User: A leucine on one helix of my target meets several antibody side chains at once. The target is a fungal-type protein kinase domain-containing protein from Hypholoma sublateritium.

Target sequence: MVQLIGYRFNGPNLCRLAKGMVGQDCTVLLAALGLILEEFEERPDGFRIEAIPPPDNDPLAEDVNIIFVIWASSRREPIPFKKVRRLPRMQEAKDFLRDKGFPEIDQWRLIRTYLD

Starting antibody Fv: VH: EVQLQESGPSLVKPSQTLSLTCSVTGDYVTSDVWSWIRKFPGNKLEYMGYILQDGFTHYHPSLKSRISITRDTSKNQYYLQLNSVTTEDTATYYCASVNYYVWGAGTTVTVSS VL: DIVLTQSPATLSVTPGDSVSLSCRASQSVSYILHWYQQKSHESPRLLIKYATKLDSGIPSRFSGSGSGTDFTLSINSVETEDFGMYFCQQVYRSSYTFGGGTKLEIK

In silico complex, binder last:
């Protein structure tokens, strides 16, 4: 069980992120996800991306969401978001996302999710 | 509705270039992400690569130095080129749609002297 | 690459038996895993997408479960048309991969 804290990207924002990172206009969600993951896997300090179900646990197979991970822990006890917001990695993530086409990132909420 | 059909040679000599065509009907080749997949003797499947709606390509790293996927929007086709083939490239080659999950019937290519 | 290990390699059953096929990933693929069936002389046919979602037109005797690294395809009451090869595919990481397959054959 791993606790993850970060930003949720829905399907449209996943495609938008892929366009910002690799310059490709792709509307197929799995291809967009693959491009993003490959780009980060090629970088020593790349960000962690994990696929997560859409909100409300909808099992729609064609709607892929991700968490853009800022903080991860094996501890189950929730870390307060205010502690995560103070991390240098938080500012690095915001700067990266602004550069990749998300100037509104300061208005986005953090989410918490758990992976088994 | 969407249908894919592979065509090309069934026999290719070592060191030559394998060239295959996928003809797409029921949708435009610019409307999806299109892939090539091959099945080796012994039923092992390998995902070779794909071409995006805007023409950008992604290839399996082990093939990157010798693979090319291209398309012709006027013919509604996309293509596989595999350079410098060896007997280990003997396989059944499939084209497939990423969004529809539809595969062509496959074409068997033997690489032999 | 993410290695998908399917077990068993061969499963011999009598029509009417219920079976489970395993697919294990070398690292997490979340829920982004598909199951295909391939009968002799046919192209692969999608059965299950995103680990659990039955594709349109696939009989309800097929079902999928699992997430992360461990996935199962279940067939309740195998029918004679179900014999053939079954492959899992992960489409989560950039280098999409397939499992080695499970052959479902008549006992």
């Amino acid at each position: 069980m791993v606790q993850l804290i970060g930003y949720r990207f829905n399907g449209p924002n996943l495609c938008r992120l892929a366009k910002g990172m690799v310059g490709q206009d792709c509307t197929v969600l799995l291809a967009a996800l693959g491009l993003i993951l490959e780009e980060f896997e090629e970088r020593p300090d790349g960000f962690r991306i994990e696929a997560i179900p859409p909100p409300d646990n909808d099992p729609l197979a064609e709607d892929v969401n991700i968490i853009f991970v800022i903080w991860a822990s094996s501890r189950r006890e929730p870390i307060p978001f205010k502690k995560v917001r103070r991390l240098p990695r938080m500012q690095e993530a915001k700067d990266f996302l602004r550069d990749k086409g998300f100037p509104e990132i300061d208005q986005w909420r953090l989410i918490r999710t758990y992976l088994d | 509705e969407v249908q894919l059909q592979e065509s090309g040679p069934s026999l290719v000599k070592p060191s030559q270039t394998l060239s295959l065509t996928c003809s797409v009907t029921g949708d435009y080749v610019t409307s999806d992400v299109w892939s090539w997949i091959r099945k080796f003797p012994g039923n092992k499947l390998e995902y070779m690569g794909y071409i995006l709606q805007d023409g950008f390509t992604h290839y399996h790293p082990s093939l990157k130095s010798r693979i090319s996927i291209t398309r012709d929007t006027s013919k509604n086709q996309y293509y596989l080129q595999l350079n410098s083939v060896t007997t280990e490239d003997t396989a059944t080659y499939y084209c497939a749609s990423v969004n529809y999950y539809v595969w062509g019937a496959g074409t068997t290519v033997t690489v032999s002297s | 690459d993410i290695v998908l290990t399917q077990s068993p390699a061969t499963l011999s059953v009598t029509p009417g038996d219920s079976v489970s096929l395993s697919c294990r990933a070398s690292q997490s693929v979340s829920y982004i895993l598909h199951w295909y069936q391939q009968k002799s002389h046919e192209s692969p046919r999608l059965l299950i997408k995103y680990a659990t979602k039955l594709d349109s037109g696939i009989p309800s005797r097929f079902s999928g479960s699992g997430s992360g690294t461990d996935f199962t395809l279940s067939i309740n009451s195998v029918e004679t048309e179900d014999f053939g090869m079954y492959f899992c595919q992960q489409v989560y990481r950039s280098s999409y991969t397939f499992g080695g397959g499970t052959k479902l054959e008549i006992k």

How should I read the results?

Expert: All structures and binding outcomes here are computational estimates, with nothing measured. Numbering runs sequentially along each chain. Antibody residues are marked VH or VL, and unmarked ones, like that leucine, Leu30, are the target's. Each round is compared with the baseline, the best design so far.

User: What does the mutation VL S30L do?

Expert: VL Ser30, in CDR-L1, rests against Ala51 and hydrogen-bonds to its backbone. Predicted affinity is far lower, with no reliable binding arrangement. Leucine cannot make that bond and may be too bulky beside this strand.

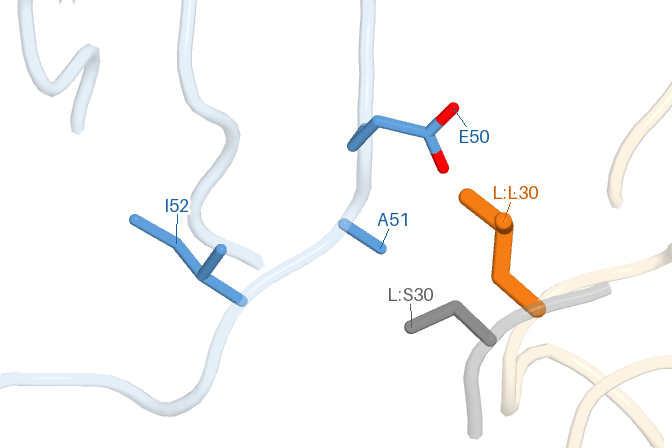
VL S30L near Glu50, Ala51 and Ile52, with the old side chain gray, the new one orange and target residues blue. Here and below, any dashes link polar atoms that lie close in one sampled model; only those that persist from model to model count as bonds in the text.

User: What about VH V98I+N99K with VL I32F+S94R?

Expert: VH Val98 touches Val28, while VH Asn99 has no lasting partner. VL Ile32 meets Ala51, and VL Ser94 lies against Gly34 and Glu38. Predicted affinity is higher, making this the baseline.

VL Phe32 reaches Leu30, Leu33, Ala51 and Val64, and VL Arg94 adds a salt bridge to Glu38. VH Ile98 stays on Val28, which VH Lys99 grazes. Fuller hydrophobic packing and charge pairing plausibly outweigh the hydrogen bonds lost from VH His58 and VL Ser30, though no mutation is isolated.

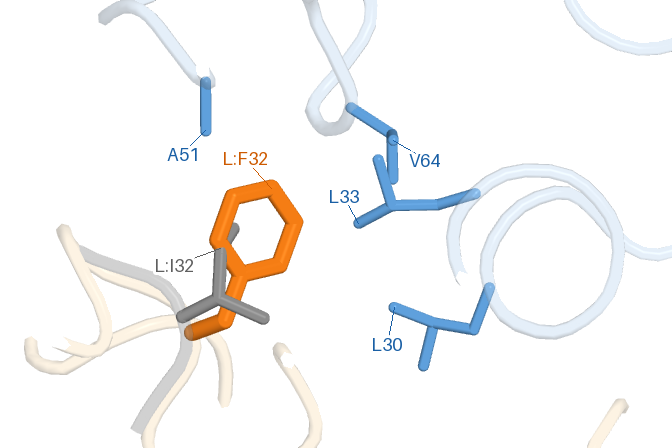
VL I32F among Leu30, Leu33, Ala51 and Val64.

User: And VH D32R+D54S with VL Y31N+H34N?

Expert: VH Asp32 brushes Val28, VL His34 brushes Leu30, and VH Asp54 bonds to the Asp25 backbone. VL Tyr31 hydrogen-bonds to the backbones of Ile52, Asp63 and Asn65. This combination has far lower predicted affinity and no dependable docking. Asparagine is probably too short to replace that tyrosine, although the other mutations may contribute.

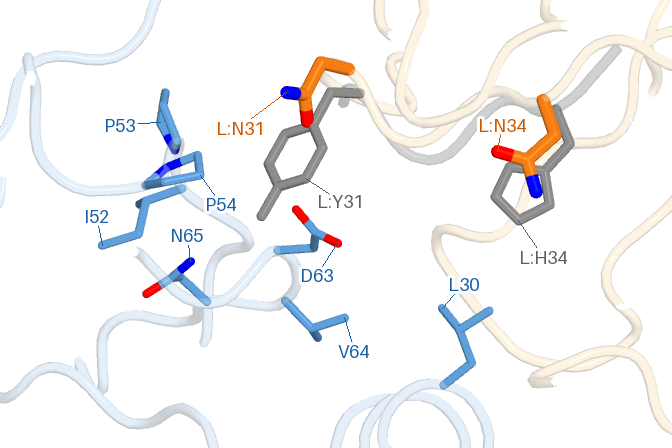
VL Y31N+H34N laid onto the baseline pose near Leu30, Ile52, Asp63 and Asn65.

User: How does VL V91R+Y96F fare?

Expert: Both are in CDR-L3: VL Val91 presses against Leu30, and VL Tyr96 hydrogen-bonds to its backbone. Predicted affinity is lower. VL Arg91 keeps its contact, but VL Phe96 only skims Leu30, so the missing hydroxyl is a likely cause.

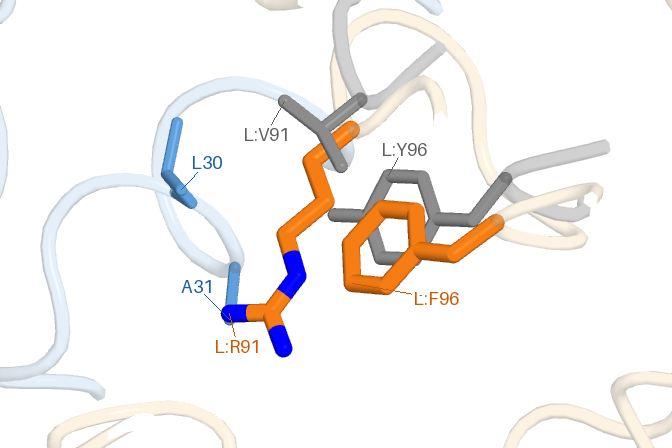
VL V91R+Y96F beside Leu30 and Ala31.

User: What happens with VH L52P and VL Y50N together?

Expert: VH Leu52 touches Gln24, and VL Tyr50 covers Asp63 and Val64. The pair gives far lower predicted affinity, and the complex cannot be modelled with confidence. Proline may distort CDR-H2, or asparagine may leave the tyrosine's patch uncovered.

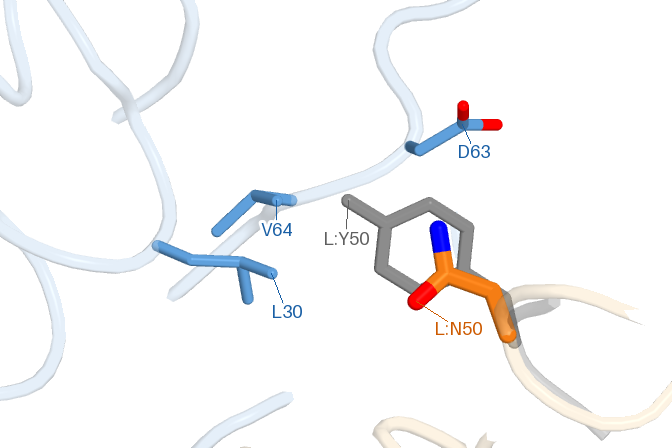
VL Y50N overlaid on the baseline pose near Leu30, Asp63 and Val64.

User: What of VH Y28K with VL S30A?

Expert: VH Tyr28 has no persistent contact, and VL Ser30 now only grazes Ala51. Predicted affinity comes out higher, so both are kept. The new residues engage no more than the old ones. Elsewhere, VH Gln53 gains packing and a backbone bond at Thr27, while VL Arg93 loses its salt bridge to Glu41. These shifts do not clearly explain the gain, though alanine fits a preference for small residues at VL 30.

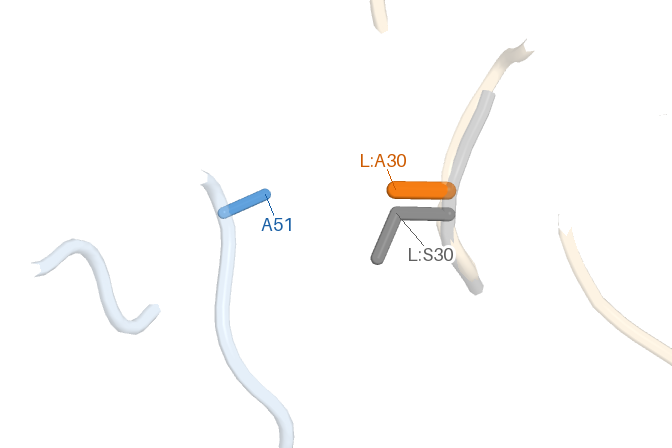
VL S30A next to Ala51.

User: And VH S31E+V33P?

Expert: In CDR-H1, VH Ser31 skims Thr27 and VH Val33 sits against Val28. Here predicted affinity is lower. VH Pro33 still meets Val28, but VH Glu31 finds no partner. VH Ile98 loses Val28, and VH Gln53 loses Cys26 and the Thr27 backbone, suggesting that the neighboring loops are unsettled.

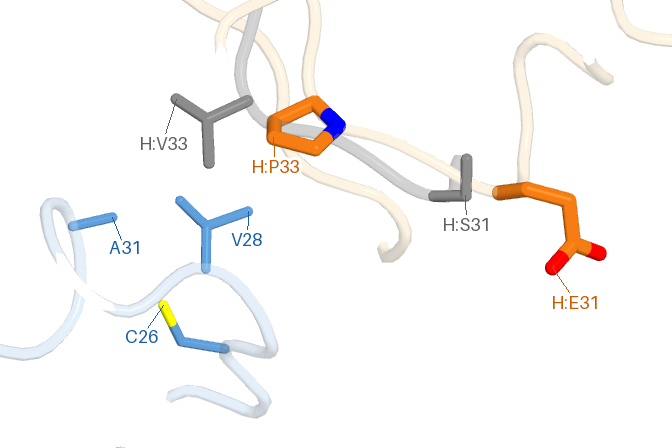
VH S31E+V33P near Cys26, Val28 and Ala31.

User: What does VH Y101F with VL Y96Q do?

Expert: VH Tyr101 lightly touches Leu30, whose backbone bonds to VL Tyr96. Lower predicted affinity follows. VH Phe101 keeps the light touch, whereas VL Gln96 loses hold of the target. Packing at Val28 and Ala51 also thins. The lost backbone bond is again a suspect, with glutamine probably too short and flexible to supply it.

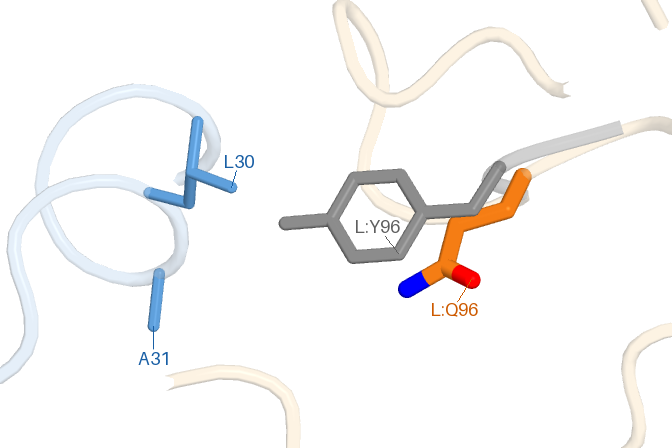
VL Y96Q beside Leu30 and Ala31.

User: How about VH F56H alone?

Expert: VH Phe56, in CDR-H2, leans on Gln24. With histidine, predicted affinity is higher, and the baseline takes it on. The Gln24 contact remains and VH Asp54 settles against Asp25, although VH Gln53 loosens at Thr27. A smaller, polar ring may better suit this polar loop.

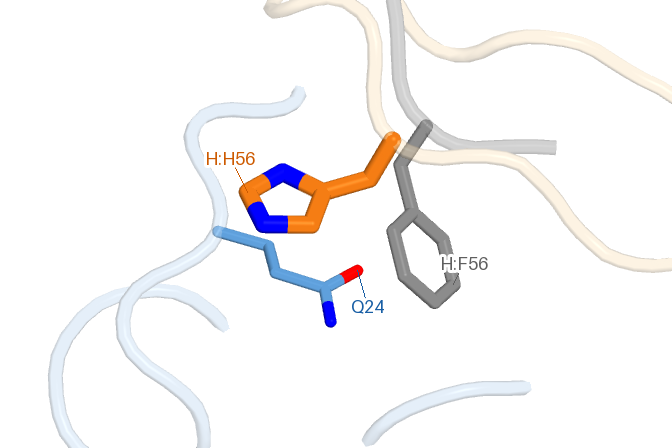
VH F56H against Gln24.

User: And VH Y101I?

Expert: VH Tyr101, in CDR-H3, has just its glancing contact with Leu30. Predicted affinity is about the same, so the baseline stands. Isoleucine does not engage the target, while VH Ile98 reaches Leu30. The ring appears dispensable.

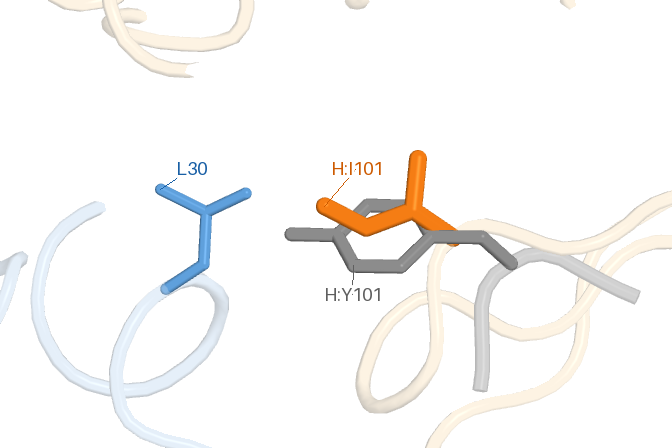
VH Y101I near Leu30.

User: What about VH S31R+Q53K with VL Y50V+Y96L?

Expert: VH Ser31 brushes Thr27, and VH Gln53 touches Cys26 and bonds to Thr27. VL Tyr50 covers Asp63 and Val64, while VL Tyr96 holds the Leu30 backbone. Predicted affinity is far lower, and no trustworthy complex emerges. Aliphatic replacements give up both tyrosines' rings and hydroxyls, and lysine cannot accept hydrogen bonds as glutamine does. Any of these could be responsible.

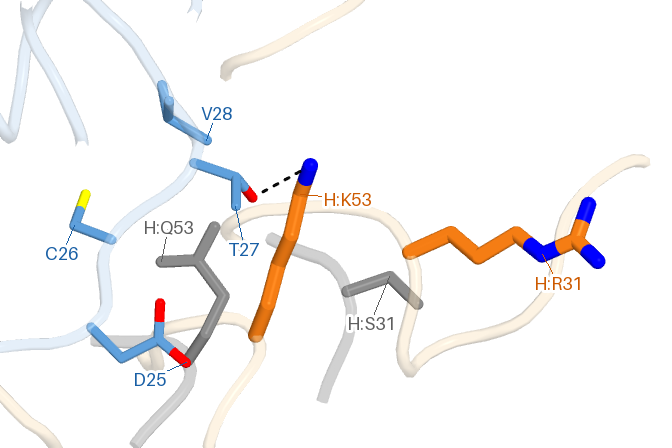
VH S31R+Q53K near Asp25, Cys26, Thr27 and Val28.

User: How does VH L52G with VL S95A compare?

Expert: VH Leu52 contacts Gln24, and VL Ser95 makes no regular contact. Predicted affinity hardly changes, and neither is adopted. Neither new residue engages the target, but VH Gln53 gains backbone bonds to Thr27 and Val28, perhaps offsetting the lost leucine contact.

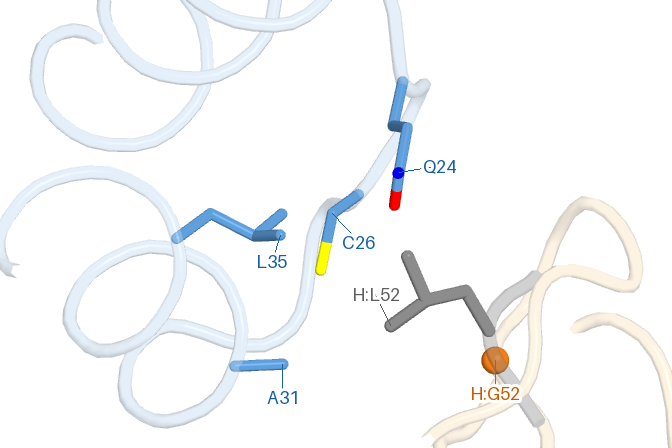
VH L52G near Gln24, Cys26, Ala31 and Leu35.

User: And VH D54N with VL V91K?

Expert: VH Asp54 lies against Asp25 and bonds to its backbone, while VL Val91 meets Leu30. The baseline stays, as predicted affinity is essentially level. VH Asn54 loses the bond, but VH His56 gains one to Gln24 and VH Gln53 tightens on Thr27, possibly compensating. VL Lys91 still touches Leu30, presumably through its hydrocarbon stem.

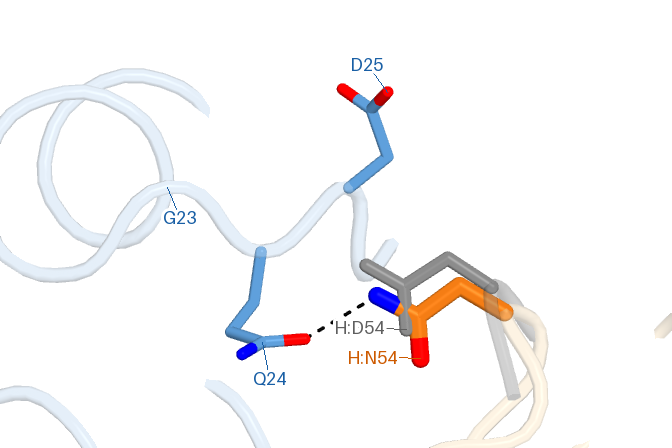
VH D54N beside Gly23, Gln24 and Asp25.

User: What comes of VL Y31E+V91E?

Expert: VL Tyr31 links the Ile52, Asp63 and Asn65 backbones, and VL Val91 rests on Leu30. For this pair predicted affinity is far lower, with no credible binding mode. Likely reasons are the loss of the tyrosine's network and the placement of negative charges near Asp63 and the hydrophobic Leu30.

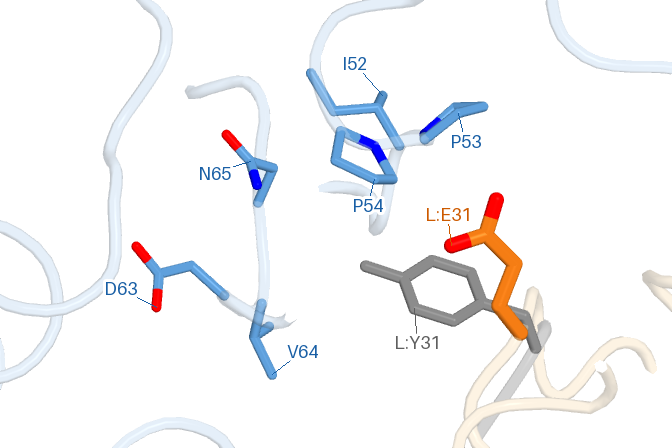
VL Y31E near Ile52, Pro53, Asp63 and Asn65.

User: And VH L52G+Y101P?

Expert: VH Leu52 touches Gln24, and VH Tyr101 grazes Leu30. Predicted affinity is higher, giving a new baseline. Neither replacement holds the target, but VH Gln53 regains packing and a backbone bond at Thr27, while VH Asp54 sits near the like-charged Asp25. The earlier glycine variant was level, so proline may help by shaping CDR-H3, alone or together with the glycine. The contacts do not settle this.

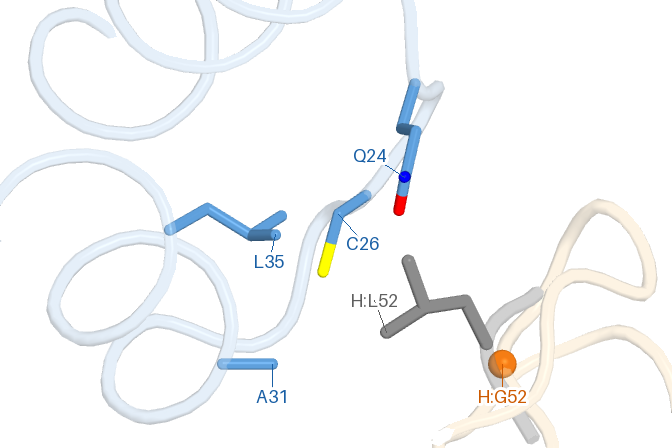
VH L52G with Gln24, Cys26, Ala31 and Leu35.

User: Which design is best overall?

Expert: That one, with far higher predicted affinity than the start and a confidently modelled interface. It carries VH Y28K+L52G+F56H+V98I+N99K+Y101P and VL S30A+I32F+S94R.

Final sequence: VH: EVQLQESGPSLVKPSQTLSLTCSVTGDKVTSDVWSWIRKFPGNKLEYMGYIGQDGHTHYHPSLKSRISITRDTSKNQYYLQLNSVTTEDTATYYCASIKYPVWGAGTTVTVSS VL: DIVLTQSPATLSVTPGDSVSLSCRASQSVAYFLHWYQQKSHESPRLLIKYATKLDSGIPSRFSGSGSGTDFTLSINSVETEDFGMYFCQQVYRRSYTFGGGTKLEIK

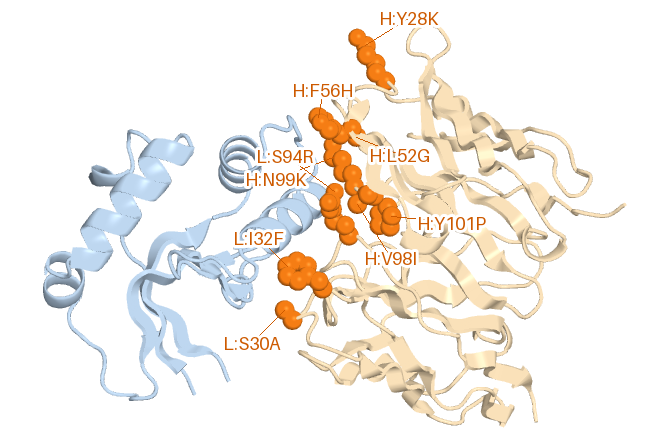
The final complex, target pale blue and antibody pale orange, with side chains that differ from the start as orange spheres.

User: So what does this target want from a binder?

Expert: The predictions favor hydrophobic cover around Val28, Leu30, Leu33 and Val64, supplied by VH Val33, VH Ile98, VL Phe32 and VL Val91. They favor tyrosines at VL 31 and VL 96 for backbone hydrogen bonds, and at VL 50 over Asp63 and Val64. Every variant replacing one of these fares worse, though always alongside other mutations.

Around that core, VL Lys53, VL Arg93 and VL Arg94 pair with Asp63, Glu41 and Glu38, and VL Tyr92 covers Leu37 and Ala51. Polar VH Gln53 and VH His56 suit the loop from Gln24 to Thr27. VH 52 and VH 101 need no direct contact.

The predictions argue against bulk at VL 30 and, less certainly, against acidic residues at VL 31 or VL 91 and proline at VH 33 or VH 52.